The chemical problem at this site, on a bacterial core-binding (CB) domain-containing protein, is its mixed surface. Leucines and aromatic rings invite close packing, while the polar and charged groups around them need partners or access to water. The binder is a helical miniprotein of 90 residues. All structures and binding changes here are computed, not measured.

Target sequence: MSKPKLLDQMRDAIRVRHYSMRTEEAYVYWIKRFIFYHEKRHPLHMGEQEVSKFLSHLAVEGKVSASTQNQALSALLFLYQEVLKQELNWINNVKRAKKPSHSPLGH

Starting binder: DAEEDDEILFILILLIFRVWNMINKLKREGGSEENEKIIKILRKIKSKLMDMIFELAQKDIEKNYDPDEAKDPEEMKDLDDLDDLDDLEQ

This is the structural model for those sequences.
Amino acid sequence: MSKPKLLDQMRDAIRVRHYSMRTEEAYVYWIKRFIFYHEKRHPLHMGEQEVSKFLSHLAVEGKVSASTQNQALSALLFLYQEVLKQELNWINNVKRAKKPSHSPLGH
Amino acid sequence: DAEEDDEILFILILLIFRVWNMINKLKREGGSEENEKIIKILRKIKSKLMDMIFELAQKDIEKNYDPDEAKDPEEMKDLDDLDDLDDLEQ
């Protein structure tokens, strides 16, 4: 029995939920970036440490917006939760991307 | 507001990891009936948080994502052909 391709599984899971083509393209893009950043390691052999490192890299070296970092994070959550069925247990060391600040709260 | 949605999304993501940590702590404490009931409630909360996260993420992508800017570099095109990424371990 042949194994389906990982990215085909990702696309199928997105389509079953009736997400847009734009969401499908964005999520697949971020998964490819994640895999390539970690030297093409299989996501089943990666976990919360690799996710945290990639997201921090986007913020610090890639200087992406908070919105862009969130897109990458949501794509990775979808991969592990919906495709691989693997729970990430700990991801609280992510360096947050610079948010645009105009908050009036000042708390 | 897009900036508020970004903050809400990040807060929801932090909450889901706290829920995951709570579930794992209860599993380590052993299988009391009360812990199992709490775990079931936490799993329902996790499911609702995931739905909220993906709903907000789609809203953000529809507004901010440009597919022409996200086209694959040449070196990543071979990732589409992988049957299983375990084939990359060589």
């Amino acid at each position: 029995m042949s194994k389906p391709k990982l990215l085909d599984q990702m696309r199928d899971a997105i389509r079953v939920r009736h997400y847009s083509m734009r969401t499908e393209e964005a999520y697949v893009y971020w998964i490819k970036r994640f895999i390539f950043y970690h030297e093409k390691r299989h996501p089943l052999h990666m976990g919360e440490q690799e996710v945290s490192k990639f997201l921090s890299h986007l913020a610090v070296e890639g200087k992406v917006s908070a919105s862009t970092q969130n897109q990458a994070l949501s794509a990775l959550l979808f991969l592990y939760q919906e495709v691989l069925k693997q729970e990430l247990n700990w991801i609280n060391n992510v360096k947050r991307a610079k948010k645009p600040s105009h908050s009036p709260l000042g708390h | 507001d897009a900036e508020e949605d970004d903050e809400i999304l990040f807060i929801l993501i932090l909450l889901i990891f706290r829920v995951w940590n709570m579930i794992n702590k209860l599993k380590r404490e052993g299988g009391s009936e009360e812990n199992e009931k709490i775990i079931k409630i936490l799993r329902k909360i996790k499911s609702k948080l995931m739905d909220m996260i993906f709903e907000l993420a789609q809203k953000d992508i529809e507004k901010n994502y440009d597919p022409d800017e996200a086209k694959d570099p040449e070196e990543m095109k071979d990732l589409d052909d992988l049957d299983d990424l375990d084939d990359l371990e060589q």

In the starting model, the binder's first two helices meet around the target's Leu77, and its acidic third helix lies against the target's Lys32, Phe36 and Lys40. Every mutation below is in the binder.

## Round 1: position 10

Checked in silico, phenylalanine 10 to tyrosine looks like a wash for binding. Phe10, in the first helix, rests against the target's Arg96, whereas tyrosine only grazes it. The added hydroxyl finds no steady partner, and the starting design remains the running best.

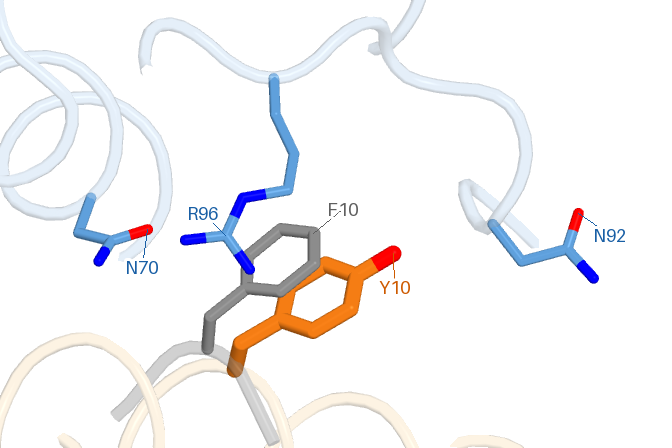
Phenylalanine 10 to tyrosine near the target's Asn70, Asn92 and Arg96, with the old side chain gray, the new one orange and target residues blue. Dashes in these pictures mark polar contacts in a single prediction; the description keeps to bonds found in a majority of the models.

## Round 2: positions 60 and 83

Between the running best and a variant changing aspartates 60 and 83 to asparagine, the predicted better binder is the variant. In the second helix, Asp60 hydrogen-bonds to the target's Ser67 and Gln71, while Asn60 bonds to the Ser67 backbone. In the tail, position 83 goes from brushing the target's N-terminus to contacting its Lys3 and making a backbone hydrogen bond to its His42.

Unlike a carboxylate, an amide can donate hydrogen bonds, which may help. Neither mutation can be credited alone, and both carry forward.

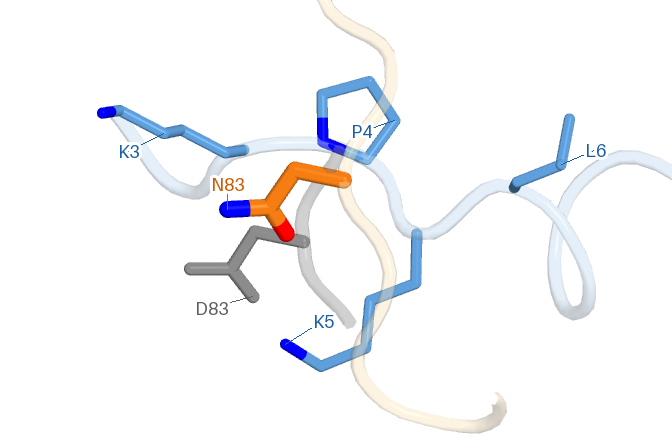
Aspartate 83 to asparagine beside the target's Lys3, Pro4, Lys5 and Leu6.

## Round 3: positions 79 and 87

The variant with leucine 79 to isoleucine and aspartate 87 to asparagine should keep the affinity of the running best. Leu79, in the third helix, lies against the target's Lys32, Ile35 and Lys40. Isoleucine gives up those contacts, and position 87 has no steady partner either way. That packing appears dispensable, but the pair is not kept.

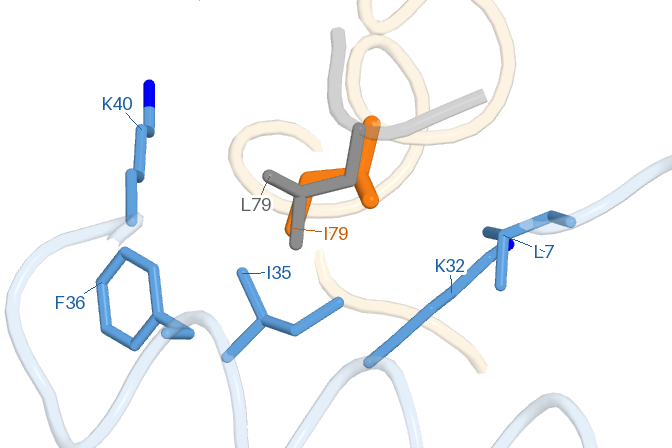
Leucine 79 to isoleucine near the target's Lys32, Ile35, Phe36 and Lys40.

## Round 4: positions 20 and 81

Swapping tryptophan 20 to histidine and aspartate 81 to lysine is predicted to leave an equally good binder. Trp20, in the first helix, spans the target's Leu77, Gln81, Glu87 and Leu88. The smaller histidine hydrogen-bonds to that glutamate and touches the target's Asn89, perhaps offsetting the lost packing. In the tail, Lys81 loses a faint contact with the target's Lys5. The running best stands.

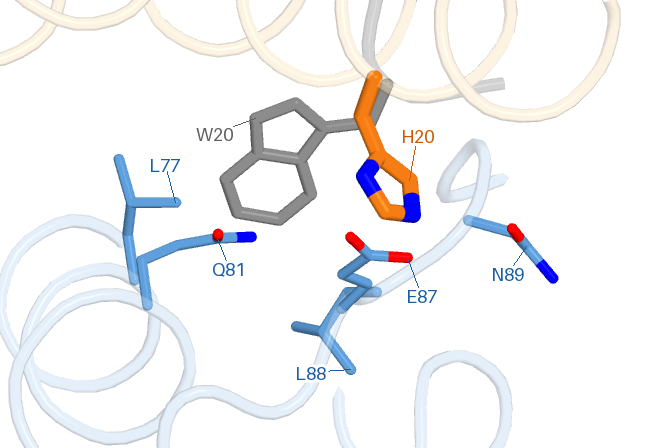
Tryptophan 20 to histidine among the target's Leu77, Gln81, Glu87, Leu88 and Asn89.

## Round 5: positions 80 and 86

For aspartate 80 to lysine with aspartate 86 to isoleucine, the computed binding call is no change. Lys80 cannot keep the salt bridge to the target's Lys32. Meanwhile the previously unengaged position 86 settles against the target's Leu6 and Ile35 and pairs backbones with Leu6. The two effects may cancel, and neither mutation is kept.

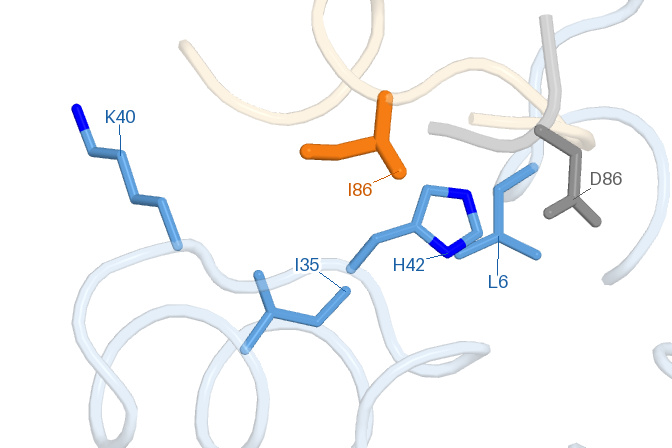
Aspartate 86 to isoleucine near the target's Leu6, Ile35, Lys40 and His42, with the old binder laid onto the new pose.

## Round 6: positions 20 and 85

The model says tryptophan 20 to histidine with leucine 85 to isoleucine leaves the interface about as strong. This time His20 only leans on the target's Glu87, and the tail's Ile85 loosens the contact leucine had with the target's His42. With no hydrogen bond from histidine to compensate, the simpler reading is that the large ring is not essential here. The running best stays.

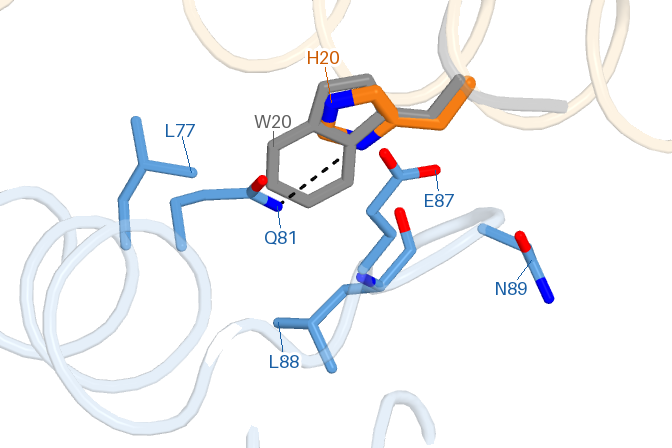
Tryptophan 20 to histidine beside the target's Leu77, Glu87 and Leu88.

## Round 7: positions 17 and 79

In silico, phenylalanine 17 to leucine with leucine 79 to valine looks like an even trade for binding. Phe17, in the first helix, covers the target's Leu77, Leu88, Trp90 and Ile91, of which leucine reaches only Ile91. Val79 keeps the target's Lys32 and exchanges its Ile35 and Lys40 for Phe36. The contacts do not explain why the thinner packing costs nothing. The pair is set aside.

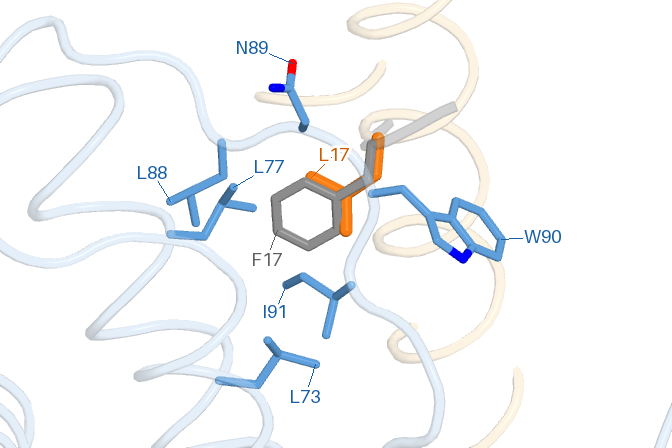
Phenylalanine 17 to leucine facing the target's Leu77, Leu88, Trp90 and Ile91.

## Round 8: positions 10 and 54

Set against the running best, the variant with phenylalanine 10 to tryptophan and phenylalanine 54 to lysine is the predicted better binder. Trp10 keeps the target's Leu73 and Arg96 and adds its Gln69 and Val94. In the second helix, Lys54 leaves the target's Leu77 and Phe78, stays on its Tyr19 and hydrogen-bonds to its Arg17 backbone.

The broader ring plausibly covers more surface, while lysine offers both a greasy stem and a polar tip. Their shares cannot be separated, and both carry forward.

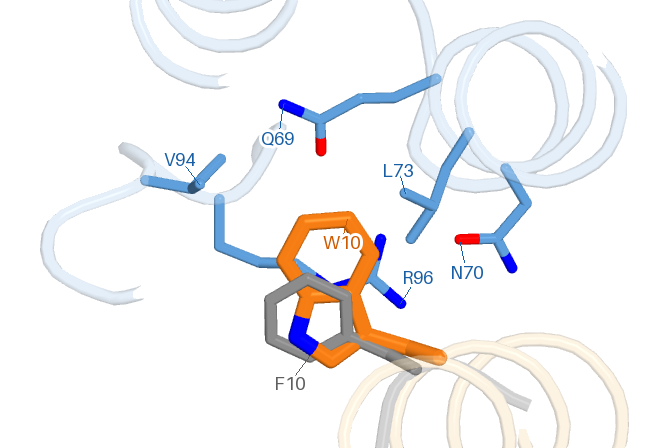
Phenylalanine 10 to tryptophan near the target's Gln69, Leu73, Val94 and Arg96.

## Round 9: positions 17 and 21

With phenylalanine 17 to methionine and asparagine 21 to glutamine, affinity is expected to hold steady. Met17 keeps the target's Leu88 and Ile91 but misses its Leu77. One turn along, Gln21 retains the hydrogen bond to the target's Leu88 backbone, while those to its Glu87 and Trp90 become simple packing. Position 17 seems to accept various hydrophobic shapes. Neither mutation is kept.

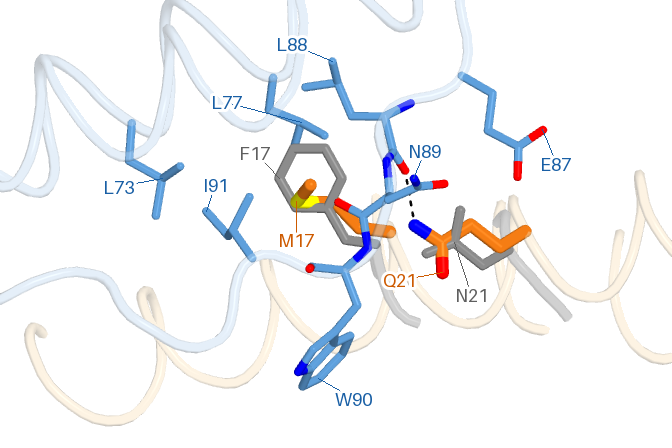
Phenylalanine 17 to methionine and asparagine 21 to glutamine along the target's Leu77 and Glu87 through Ile91.

## Round 10: position 75

Swapping glutamate 75 to leucine should leave binding just as good. Both side chains lie on the target's Phe36 from the third helix, so glutamate's carbon stem may already supply what that ring needs. Nearby, the binder's Asp72 loses its salt bridge to the target's Lys32. Glu75 stays.

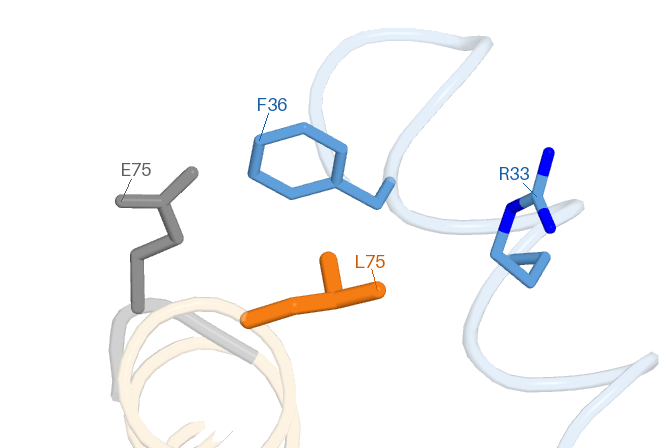
Glutamate 75 to leucine beside the target's Arg33 and Phe36.

## Round 11: positions 10 and 89

For tryptophan 10 to glutamate with glutamate 89 to isoleucine, the predicted binding call is a large loss. Glu10 forms salt bridges with the target's Arg96 and Lys99 but abandons its Gln69, Leu73 and Val94. The binder's Asp6 and Leu9 also lose their hold on the target's Asn70. In the tail, the formerly free position 89 touches the target's His42.

Exposed salt bridges probably cannot repay the lost ring packing, although the tail mutation may share the blame. Both are dropped.

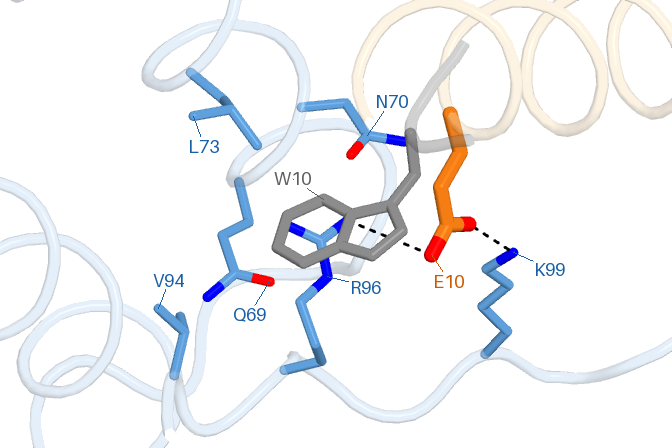
Tryptophan 10 to glutamate near the target's Leu73, Val94, Arg96 and Lys99.

## Round 12: position 13

The model says isoleucine 13 to methionine strengthens the interface. From the first helix, Ile13 contacts the target's Leu73, Ser74 and Leu77. Methionine holds all of these and also reaches the target's Asn70, while the binder's Trp20 regains the target's Leu77. A longer, flexible chain probably follows this helical face better than branched isoleucine does. This mutation earns the predicted gain by itself and carries forward.

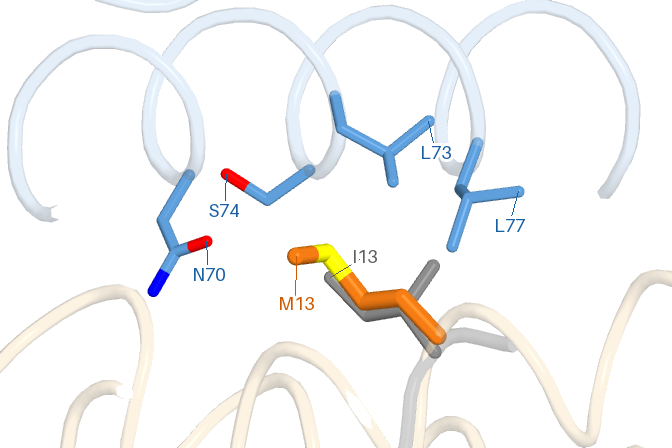
Isoleucine 13 to methionine against the target's Asn70, Leu73, Ser74 and Leu77.

## Round 13: positions 17 and 85

Checked in silico, phenylalanine 17 to leucine with leucine 85 to isoleucine looks like a binding upgrade. Leu17 keeps the target's Leu77 and Trp90 but releases its Leu73, Leu88 and Ile91. Position 85 moves from the target's His45 to its His42, and the binder's Asn24 and Arg28 make new contacts with the target's Asn89.

Each mutation appeared earlier in a neutral pair, so context seems to matter. Perhaps leucine fits better beside Met13, though the contacts do not settle it. Both carry forward.

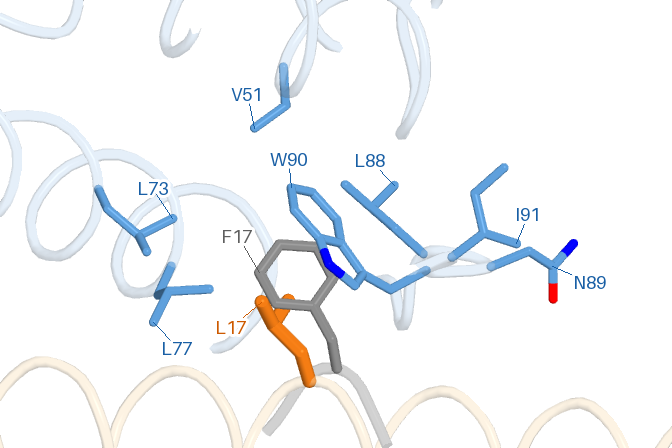
Phenylalanine 17 to leucine among the target's Leu73, Leu77, Leu88, Trp90 and Ile91.

## Round 14: position 14

Between the running best and the leucine 14 to methionine variant, neither is predicted to bind better. Leu14, in the first helix, has no steady target contact, and methionine merely skims the target's Leu73 and Asn92. The position seems too peripheral for extra reach to pay, so leucine stays.

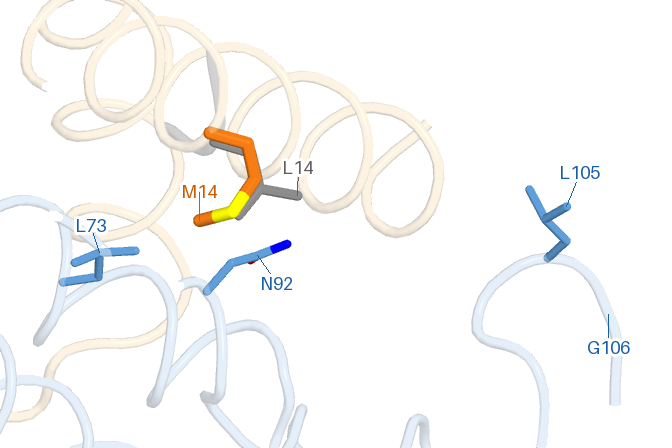
Leucine 14 to methionine near the target's Leu73 and Asn92.

## Round 15: positions 57 and 58

The variant with alanine 57 to methionine and glutamine 58 to glutamate is expected to lose affinity. In the second helix, Ala57 sits lightly by the target's Tyr27 and Ser74. Methionine presses against both, plus the target's Asn70 and Gln71. Glu58 keeps glutamine's contacts with the target's Tyr19 and Ser20 and hydrogen-bonds to its Thr23. Crowding is a possibility, but this pair alone cannot assign the cause. It is dropped.

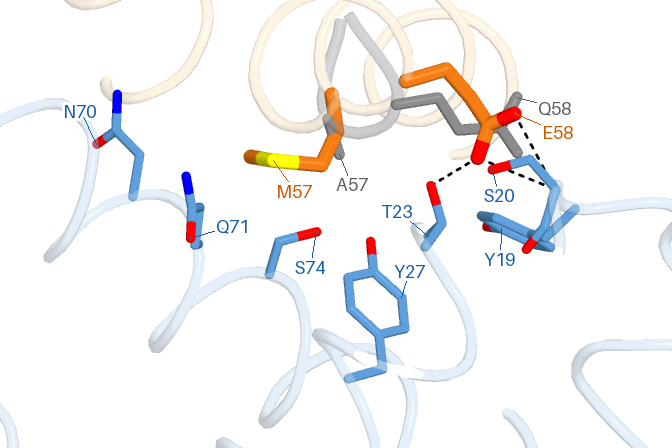
Alanine 57 to methionine and glutamine 58 to glutamate near the target's Tyr19, Ser20, Thr23, Tyr27 and Gln71.

## Round 16: position 57

Swapping in only alanine 57 to methionine leaves a weaker predicted binder. Methionine again reaches the target's Tyr27, Asn70, Gln71 and Ser74, and the pose shifts. The binder's Leu9 comes off the target's Asn70, and its Met50 leaves the target's Glu82. The bulk probably acts as a wedge in a largely polar spot, adding local contacts at the expense of overall fit. Alanine stays.

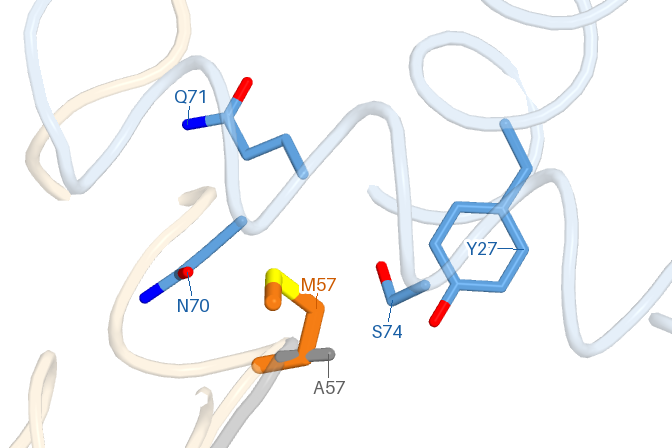
Alanine 57 to methionine among the target's Tyr27, Asn70, Gln71 and Ser74.

## Round 17: position 58

For glutamine 58 to glutamate alone, the computed binding call is no change. The similarly shaped glutamate keeps the existing contacts and adds hydrogen bonds to the target's Ser20 and Thr23, while the binder's Lys54 loses its bond to the target's Arg17 backbone. This points to Met57 as the source of the loss in round 15. Gln58 stays.

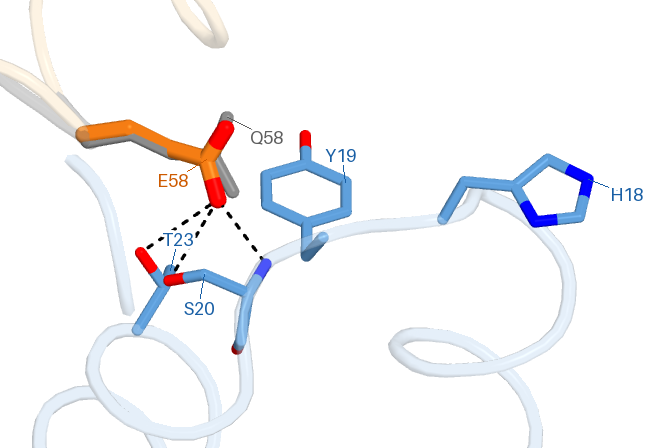
Glutamine 58 to glutamate beside the target's His18, Tyr19, Ser20 and Thr23.

## Round 18: positions 57 and 89

The model says alanine 57 to methionine with glutamate 89 to leucine weakens the interface. Met57 makes the same contacts as before, and the binder's Leu9 and Met50 again lose the target's Asn70 and Glu82, respectively. Leu89 gives the tail a new contact with the target's His42, but that does not make up for the apparent crowding. Both mutations are dropped.

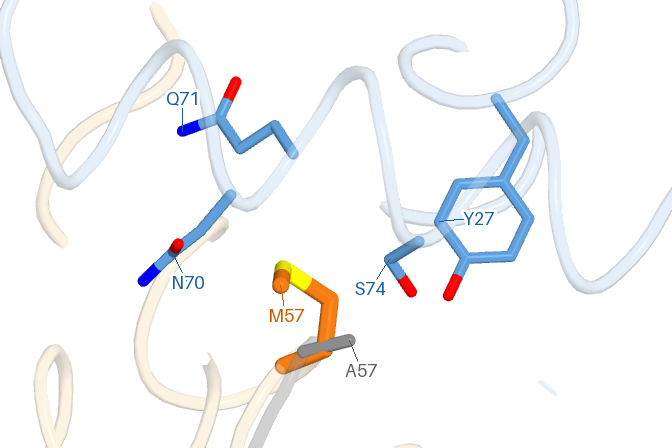
Alanine 57 to methionine facing the target's Tyr27, Asn70, Gln71 and Ser74.

## What this target wants

The best design overall comes from round 13. It is predicted to bind far better than the start, with a confidently modelled interface, and carries Trp10, Met13, Leu17, Lys54, Asn60, Asn83 and Ile85.

Final binder: DAEEDDEILWILMLLILRVWNMINKLKREGGSEENEKIIKILRKIKSKLMDMIKELAQKNIEKNYDPDEAKDPEEMKDLDDLNDIDDLEQ

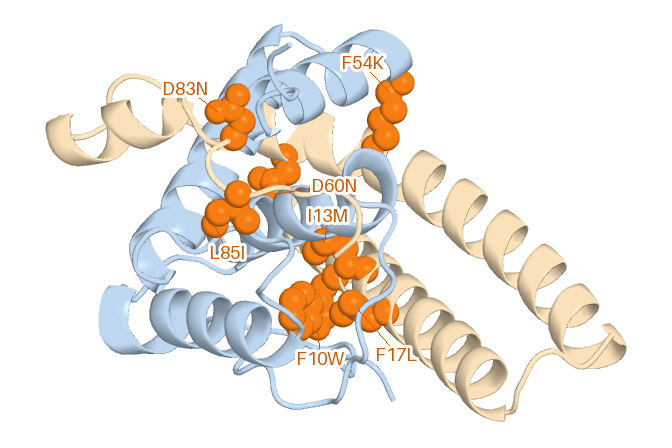
The final complex, with the target pale blue, the binder pale orange and the side chains that differ from the start as orange spheres.

The predictions favor a hydrophobic stripe along the binder's first helix: a large aromatic at 10 against the target's Leu73 and Arg96, methionine at 13 reaching from its Asn70 to its Leu77, and leucine at 17 by its Trp90. Of the retained mutations, only Met13 is supported on its own.

On the second helix, they favor a small residue at 57, with polar neighbors: lysine at 54 toward the target's Arg17 backbone, glutamine or glutamate at 58 by its Ser20, and asparagine at 60 by its Ser67. The binder's Met50 and Ile61 supply packing throughout, though neither is varied. The acidic third helix complements the target's lysines and, like the tail, tolerates a range of changes.

The things to avoid are bulk at 57 and, less certainly, trading the ring at 10 for a charge. In these models, extra contacts seem to help only when the rest of the binder stays seated.